A nanobody against an ASCH domain-containing protein

The surface this nanobody covers is a set of strands bordered by loops and a stretch of helix, with hydrophobic side chains lying among charged and polar ones. It belongs to an ASCH domain-containing protein from the Terrabacteria group.

Target sequence: MVAINFKAQFADAVASGKKRQTIRKRSKKTPSPGQTLQLYTGQRTKSSRLLKEMTCLTVQDVVITDDSLIDELVLTLDGKRSLFTEARAIALADGFDSLASMRDFFKDLYGLPFEGVLIRW

Starting nanobody: QVQLQESGGGLVEAGGSLRLSCLGSGLISSIIIYGWFRQAPGKEREFVASIYGGNGTTNYADSVKGRFTISRDNAKNTVYLQMSSLKPEDTAVYYCAGFSLVVPDVWGQGTQVTVSS

Residues are numbered sequentially along each chain, not by an antibody scheme. The target's strands present Leu57, Thr58, Gln60, Leu77 and Arg120, its loops Arg20, Pro33 and Asp78, and its helical part Glu86, Ile90 and Ala93. The binder meets them with its three complementarity-determining regions (CDRs) and a little of its framework.

The structures and binding outcomes described here are all computed, with no affinity measurements behind them. Each variant is one edit to the running best, initially the starting nanobody, and is compared with it.

Variant 1. Proline in place of Phe99, in the binder's CDR3, gives a large predicted loss. Phenylalanine packs against target Leu57. Proline still reaches that leucine, along with Arg20, and binder Phe37 joins in, while binder Asn59 leaves target Thr58. The new contacts do not compensate, perhaps because proline offers less hydrophobic surface and constrains the backbone.

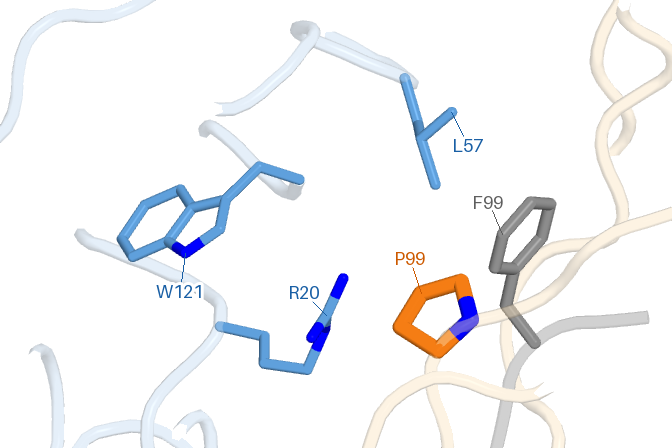
Proline in place of binder Phe99 near target Arg20, Leu57 and Trp121, with the old side chain gray, the new one orange and target residues blue. Dashes in these pictures mark polar contacts in a single prediction; the discussion ignores those that don't recur across predictions.

Variant 2. With phenylalanine in place of Tyr52, in CDR2, predicted affinity falls sharply. The tyrosine lies against target Gln60, Leu77, Glu86 and Arg120 and hydrogen-bonds to the last two. The variant cannot be placed on the target reliably, so its contacts are unknown. Since only a hydroxyl is removed, those hydrogen bonds are probably central to recognition.

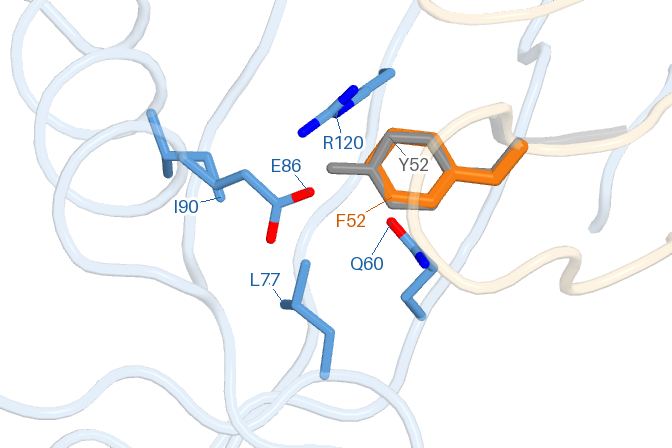
Phenylalanine in place of binder Tyr52, with target Gln60, Leu77, Glu86, Ile90 and Arg120.

Variant 3. Tyrosine in place of Phe99, in CDR3, brings a predicted loss. Both rings rest on target Leu57, so the contacts offer no explanation. One possibility is that the added hydroxyl gives up water without finding a partner, a cost the nonpolar phenylalanine avoids.

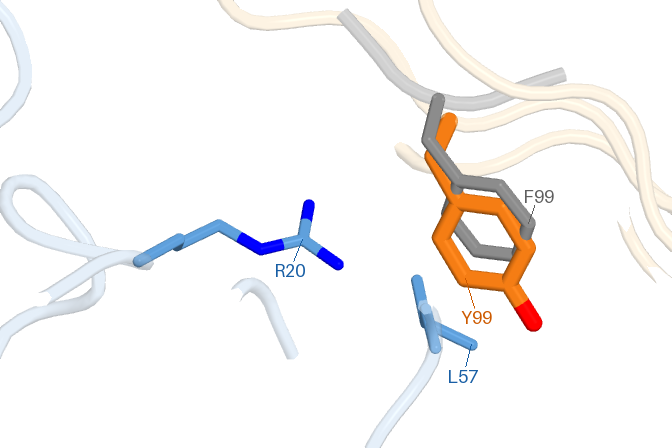
Tyrosine in place of binder Phe99, beside target Arg20 and Leu57.

Variant 4. Valine in place of Ile32, in CDR1, leaves predicted affinity essentially unchanged. Either side chain only grazes target Arg120, so shortening it by one carbon appears to sacrifice little. The running best keeps isoleucine.

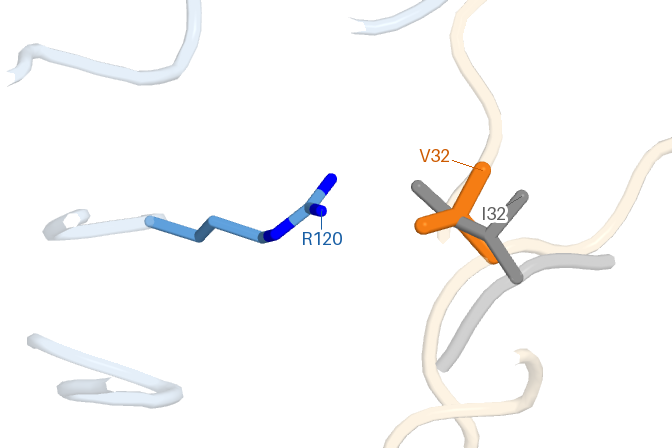
Valine in place of binder Ile32, near target Arg120.

Variant 5. For serine in place of Asn55, in CDR2, the result is a predicted loss. The asparagine hydrogen-bonds to target Asp78, whereas serine merely brushes Gln60, Asp78 and Lys80. Binder Tyr52 also loses its hydrogen bond to target Arg120. Serine is polar too, but it seems too short to do the amide's job.

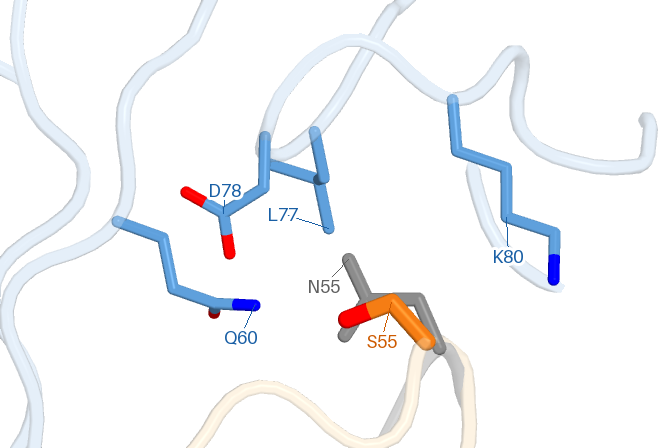
Serine in place of binder Asn55, with target Gln60, Leu77, Asp78 and Lys80.

Variant 6. Phenylalanine in place of Asn55, in CDR2, lowers predicted affinity. The ring settles against target Leu77, Lys80, Ser82 and Glu86, but cannot hydrogen-bond to Asp78 as asparagine does. Together with the serine result, this suggests that a well-placed polar group is worth more on this largely polar patch than broad packing.

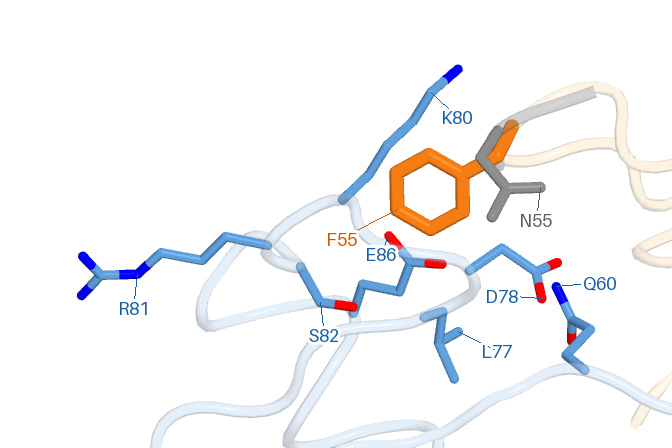
Phenylalanine in place of binder Asn55, among target Leu77, Asp78, Lys80, Ser82 and Glu86.

Variant 7. Alanine in place of Ile33, in CDR1, produces a large predicted loss. The isoleucine sits against target Thr58 and Arg120, and with alanine no dependable binding arrangement emerges. A lone methyl group probably leaves empty the space that the branched hydrocarbon fills. The contrast with neighboring Ile32 suggests how differently adjacent residues can contribute.

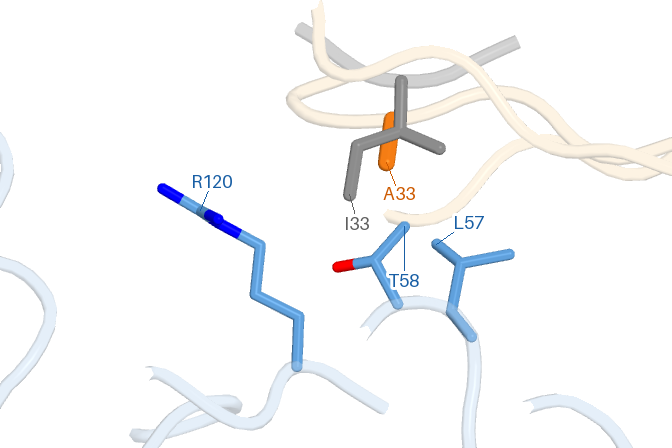
Alanine in place of binder Ile33, with target Leu57, Thr58 and Arg120.

Variant 8. With serine in place of Thr57, in CDR2, predicted affinity rises. Threonine hydrogen-bonds to target Asp78. Serine keeps that bond and also packs against and hydrogen-bonds to Gln60, while binder Asn59 gains a hydrogen bond to the backbone of target Val59. Removing the methyl group may free the hydroxyl to turn and let the loop settle closer. This variant becomes the running best.

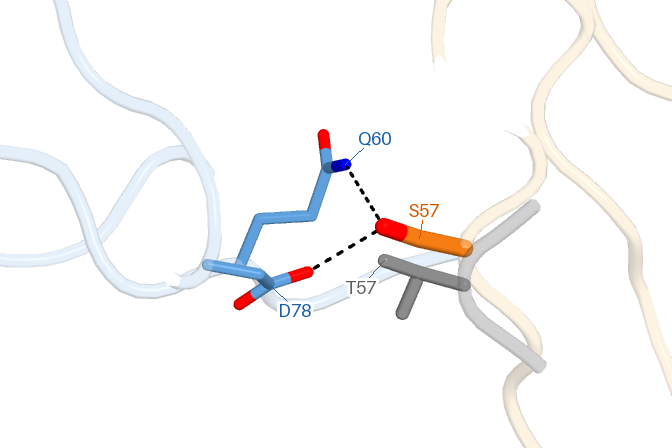
Serine in place of binder Thr57, beside target Gln60 and Asp78.

Variant 9. Threonine in place of Val102, in CDR3, makes no appreciable difference to predicted affinity. The two have nearly the same shape and neither holds a lasting contact with the target, so the added polarity probably goes unnoticed at the interface. Valine stays.

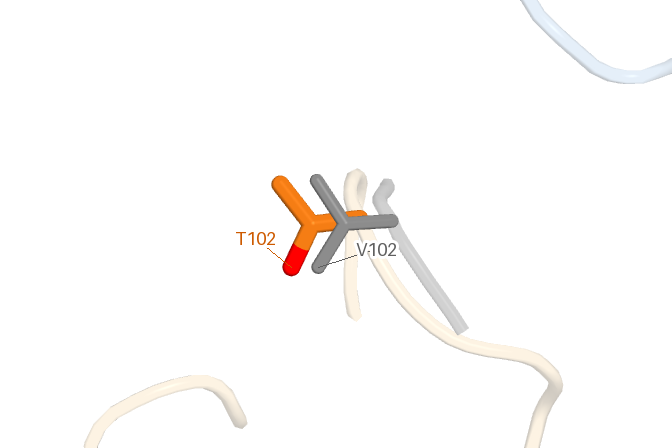
Threonine in place of binder Val102, with no target residue close enough to be shown.

Variant 10. Phenylalanine in place of Ser100, in CDR3, yields neither a predicted gain nor a loss. Serine hydrogen-bonds to target Arg20 through its backbone, while phenylalanine only skims that arginine. Elsewhere, binder Phe47 comes to rest on target Leu57. The changes may offset each other, or both may be minor. Serine is retained.

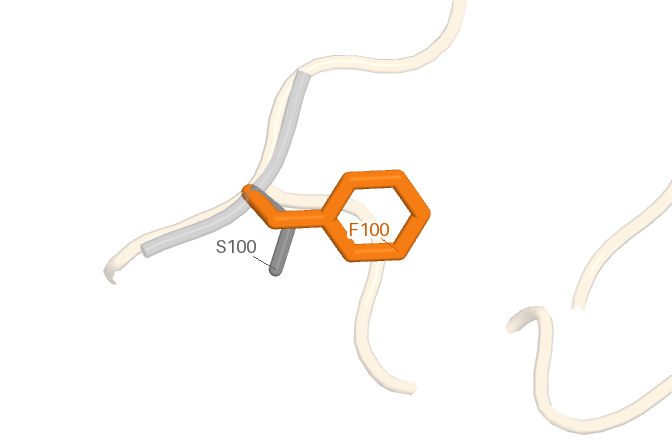
Phenylalanine in place of binder Ser100, with no target residue within drawing range.

Variant 11. When the edit is tyrosine in place of Asp105, in CDR3, predicted affinity drops steeply. Aspartate forms a salt bridge with target Arg20; the neutral ring lies instead on Met54, Leu57 and Trp121. Binder Phe37 gains contact with target Leu57, but binder Ser50 loses its hydrogen bond to that leucine's backbone, and binder Asn59 leaves target Pro33 and Thr58. The charge pair seems to help position the whole binder, since the disturbance reaches CDR2.

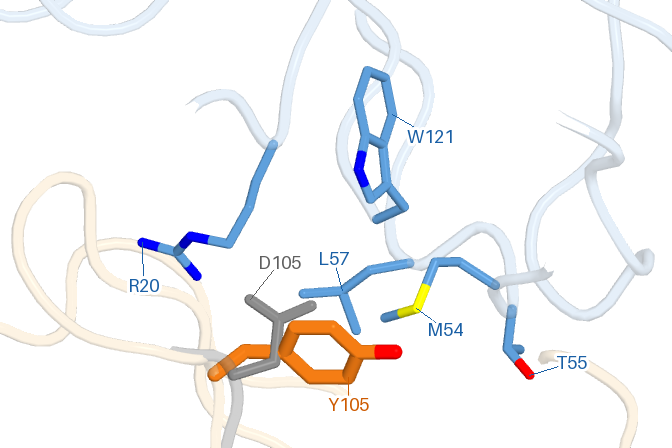
Tyrosine in place of binder Asp105, with the old binder laid onto the new pose and target Arg20, Met54, Leu57 and Trp121 shown.

Variant 12. Threonine in place of Ser50, in CDR2, holds predicted affinity about level. It preserves serine's hydrogen bond to the backbone of target Leu57 and adds packing on that residue, while binder Ser57 loses its bond to target Gln60. Either small hydroxyl-bearing residue appears to serve, and the running best keeps serine.

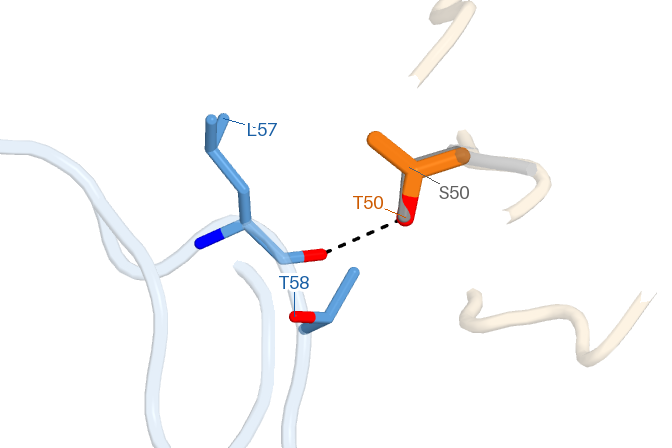
Threonine in place of binder Ser50, next to target Leu57 and Thr58.

Variant 13. Lysine in place of Gly54, in CDR2, results in a predicted loss. Glycine scarcely reaches target Glu86; lysine packs against it but forms no salt bridge, despite the opposite charges. The bond from binder Ser57 to target Gln60 disappears, although variant 12 tolerates that. The contacts thus leave the loss unexplained, and the loop may simply favor glycine's backbone freedom.

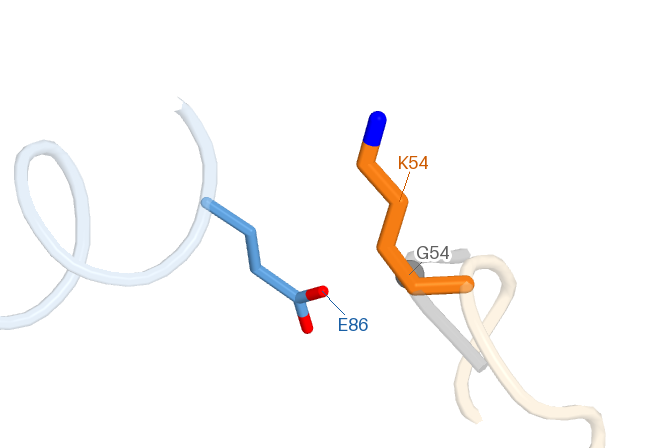
Lysine in place of binder Gly54, beside target Glu86.

Variant 14. With methionine in place of Ser50, in CDR2, the predicted loss is large. Serine hydrogen-bonds to the backbone of target Leu57, whereas the variant has no trustworthy modelled placement. Methionine lacks the hydroxyl shared by serine and threonine and is much longer, so a missing bond, crowding or both could be responsible.

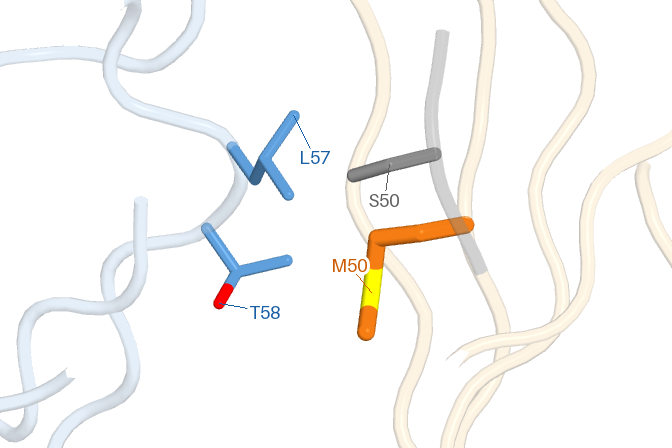
Methionine in place of binder Ser50, with target Leu57 and Thr58.

Variant 15. Threonine in place of Gly53, in CDR2, gives a predicted gain. Neither residue makes a persistent contact with the target. Binder Phe47 now packs on target Leu57, but it does so in variant 10 without benefit, so the contacts do not account for the result. Threonine may stiffen the loop beside Tyr52 in a useful shape. The edit joins Ser57 in the running best.

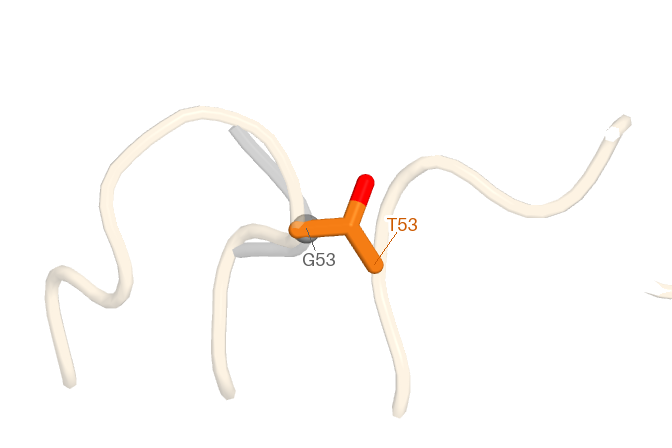
Threonine in place of binder Gly53, with no target residue near enough to appear.

Variant 16. Tryptophan in place of Tyr52, in CDR2, sends predicted affinity far down. The larger ring packs on target Leu77, Ile90 and Arg120, but gives up tyrosine's contact with Gln60 and its hydrogen bonds to Glu86 and Arg120. As with phenylalanine, an aromatic surface without the hydroxyl appears insufficient.

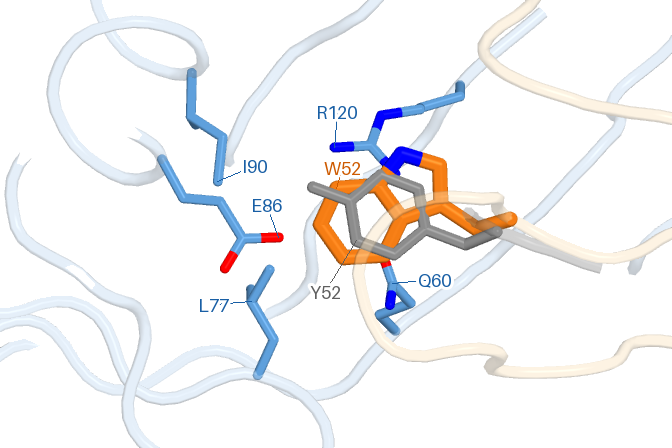
Tryptophan in place of binder Tyr52, among target Gln60, Leu77, Glu86, Ile90 and Arg120.

Variant 17. Lysine in place of Tyr52, in CDR2, causes a large predicted loss. The binder docks differently, with lysine packing on target Asp78, forming a salt bridge to it and hydrogen-bonding to the backbone of target Val59. Tyrosine's bonds to Glu86 and Arg120 are gone. A flexible cation evidently makes a poor substitute for a rigid ring whose hydroxyl can both donate and accept hydrogen bonds.

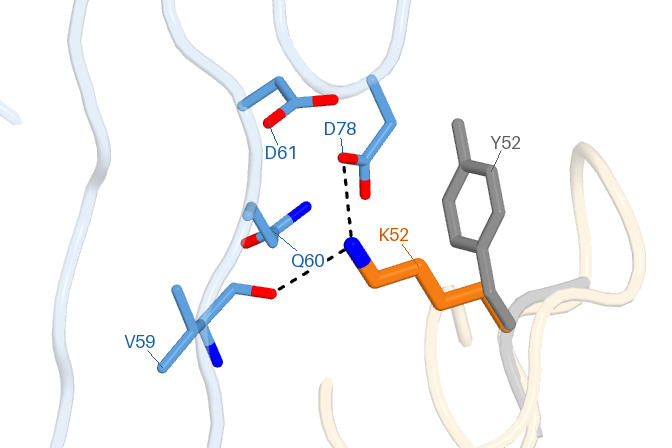
Lysine in place of binder Tyr52, with the old binder laid onto the new pose and target Val59, Gln60, Asp61 and Asp78 shown.

Variant 18. With threonine in place of Leu101, in CDR3, predicted affinity hardly moves. Leucine packs against target Arg20 and Ala93, while the shorter threonine retains only a glancing touch on Ala93. This packing seems to contribute little, and leucine remains.

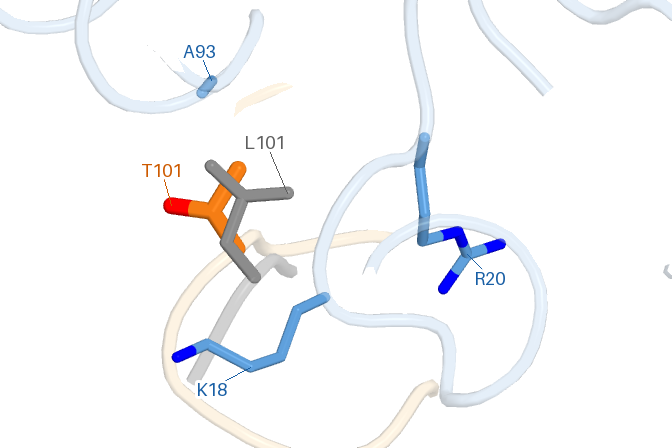
Threonine in place of binder Leu101, near target Lys18, Arg20 and Ala93.

The best design overall is variant 15, which carries serine in place of Thr57 and threonine in place of Gly53. It shows a large predicted gain over the starting nanobody, and its interface is modelled with confidence.

Final nanobody: QVQLQESGGGLVEAGGSLRLSCLGSGLISSIIIYGWFRQAPGKEREFVASIYTGNGSTNYADSVKGRFTISRDNAKNTVYLQMSSLKPEDTAVYYCAGFSLVVPDVWGQGTQVTVSS

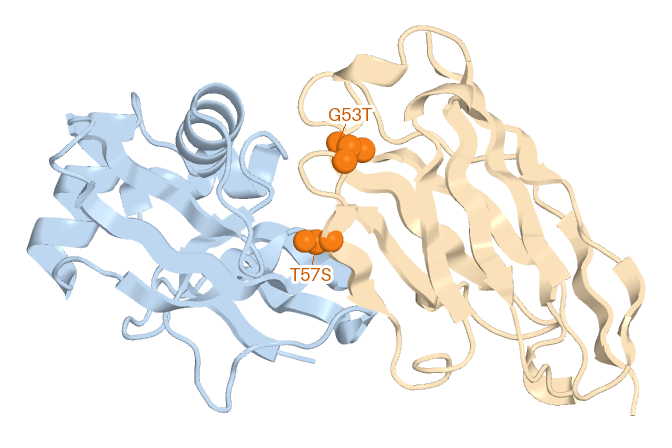
The whole final complex, with the target pale blue, the binder pale orange and the side chains that differ from the start as orange spheres.

What this target wants from a binder, as far as the predictions go, is a set of precise polar contacts around hydrophobic packing. They favor tyrosine at binder position 52, hydrogen-bonded to target Glu86 and Arg120, and aspartate at 105, paired with target Arg20. Isoleucine at 33 and phenylalanine at 99 supply nonpolar bulk against target Leu57, with the isoleucine also covering Thr58 and Arg120. Framework Phe47 adds packing on target Pro33, Gly34 and Leu57, though it is never itself varied.

Along the binder's CDR2, the predictions favor serine or threonine at 50 to reach the backbone of target Leu57, and serine at 57 to meet target Gln60 and Asp78. They prefer asparagine at 55, which in the final model hydrogen-bonds to the backbone of target Leu77. Threonine at 53 and glycine at 54 are also favored, possibly for the shape they give the loop.

Binder positions 32, 100, 101 and 102 tolerate the edits tried. The predictions argue against shrinking Ile33, putting a long side chain at 50 or 54, replacing Phe99 with proline or tyrosine, and trading the hydrogen bonds or salt bridge of Tyr52, Asn55 or Asp105 for extra aromatic packing.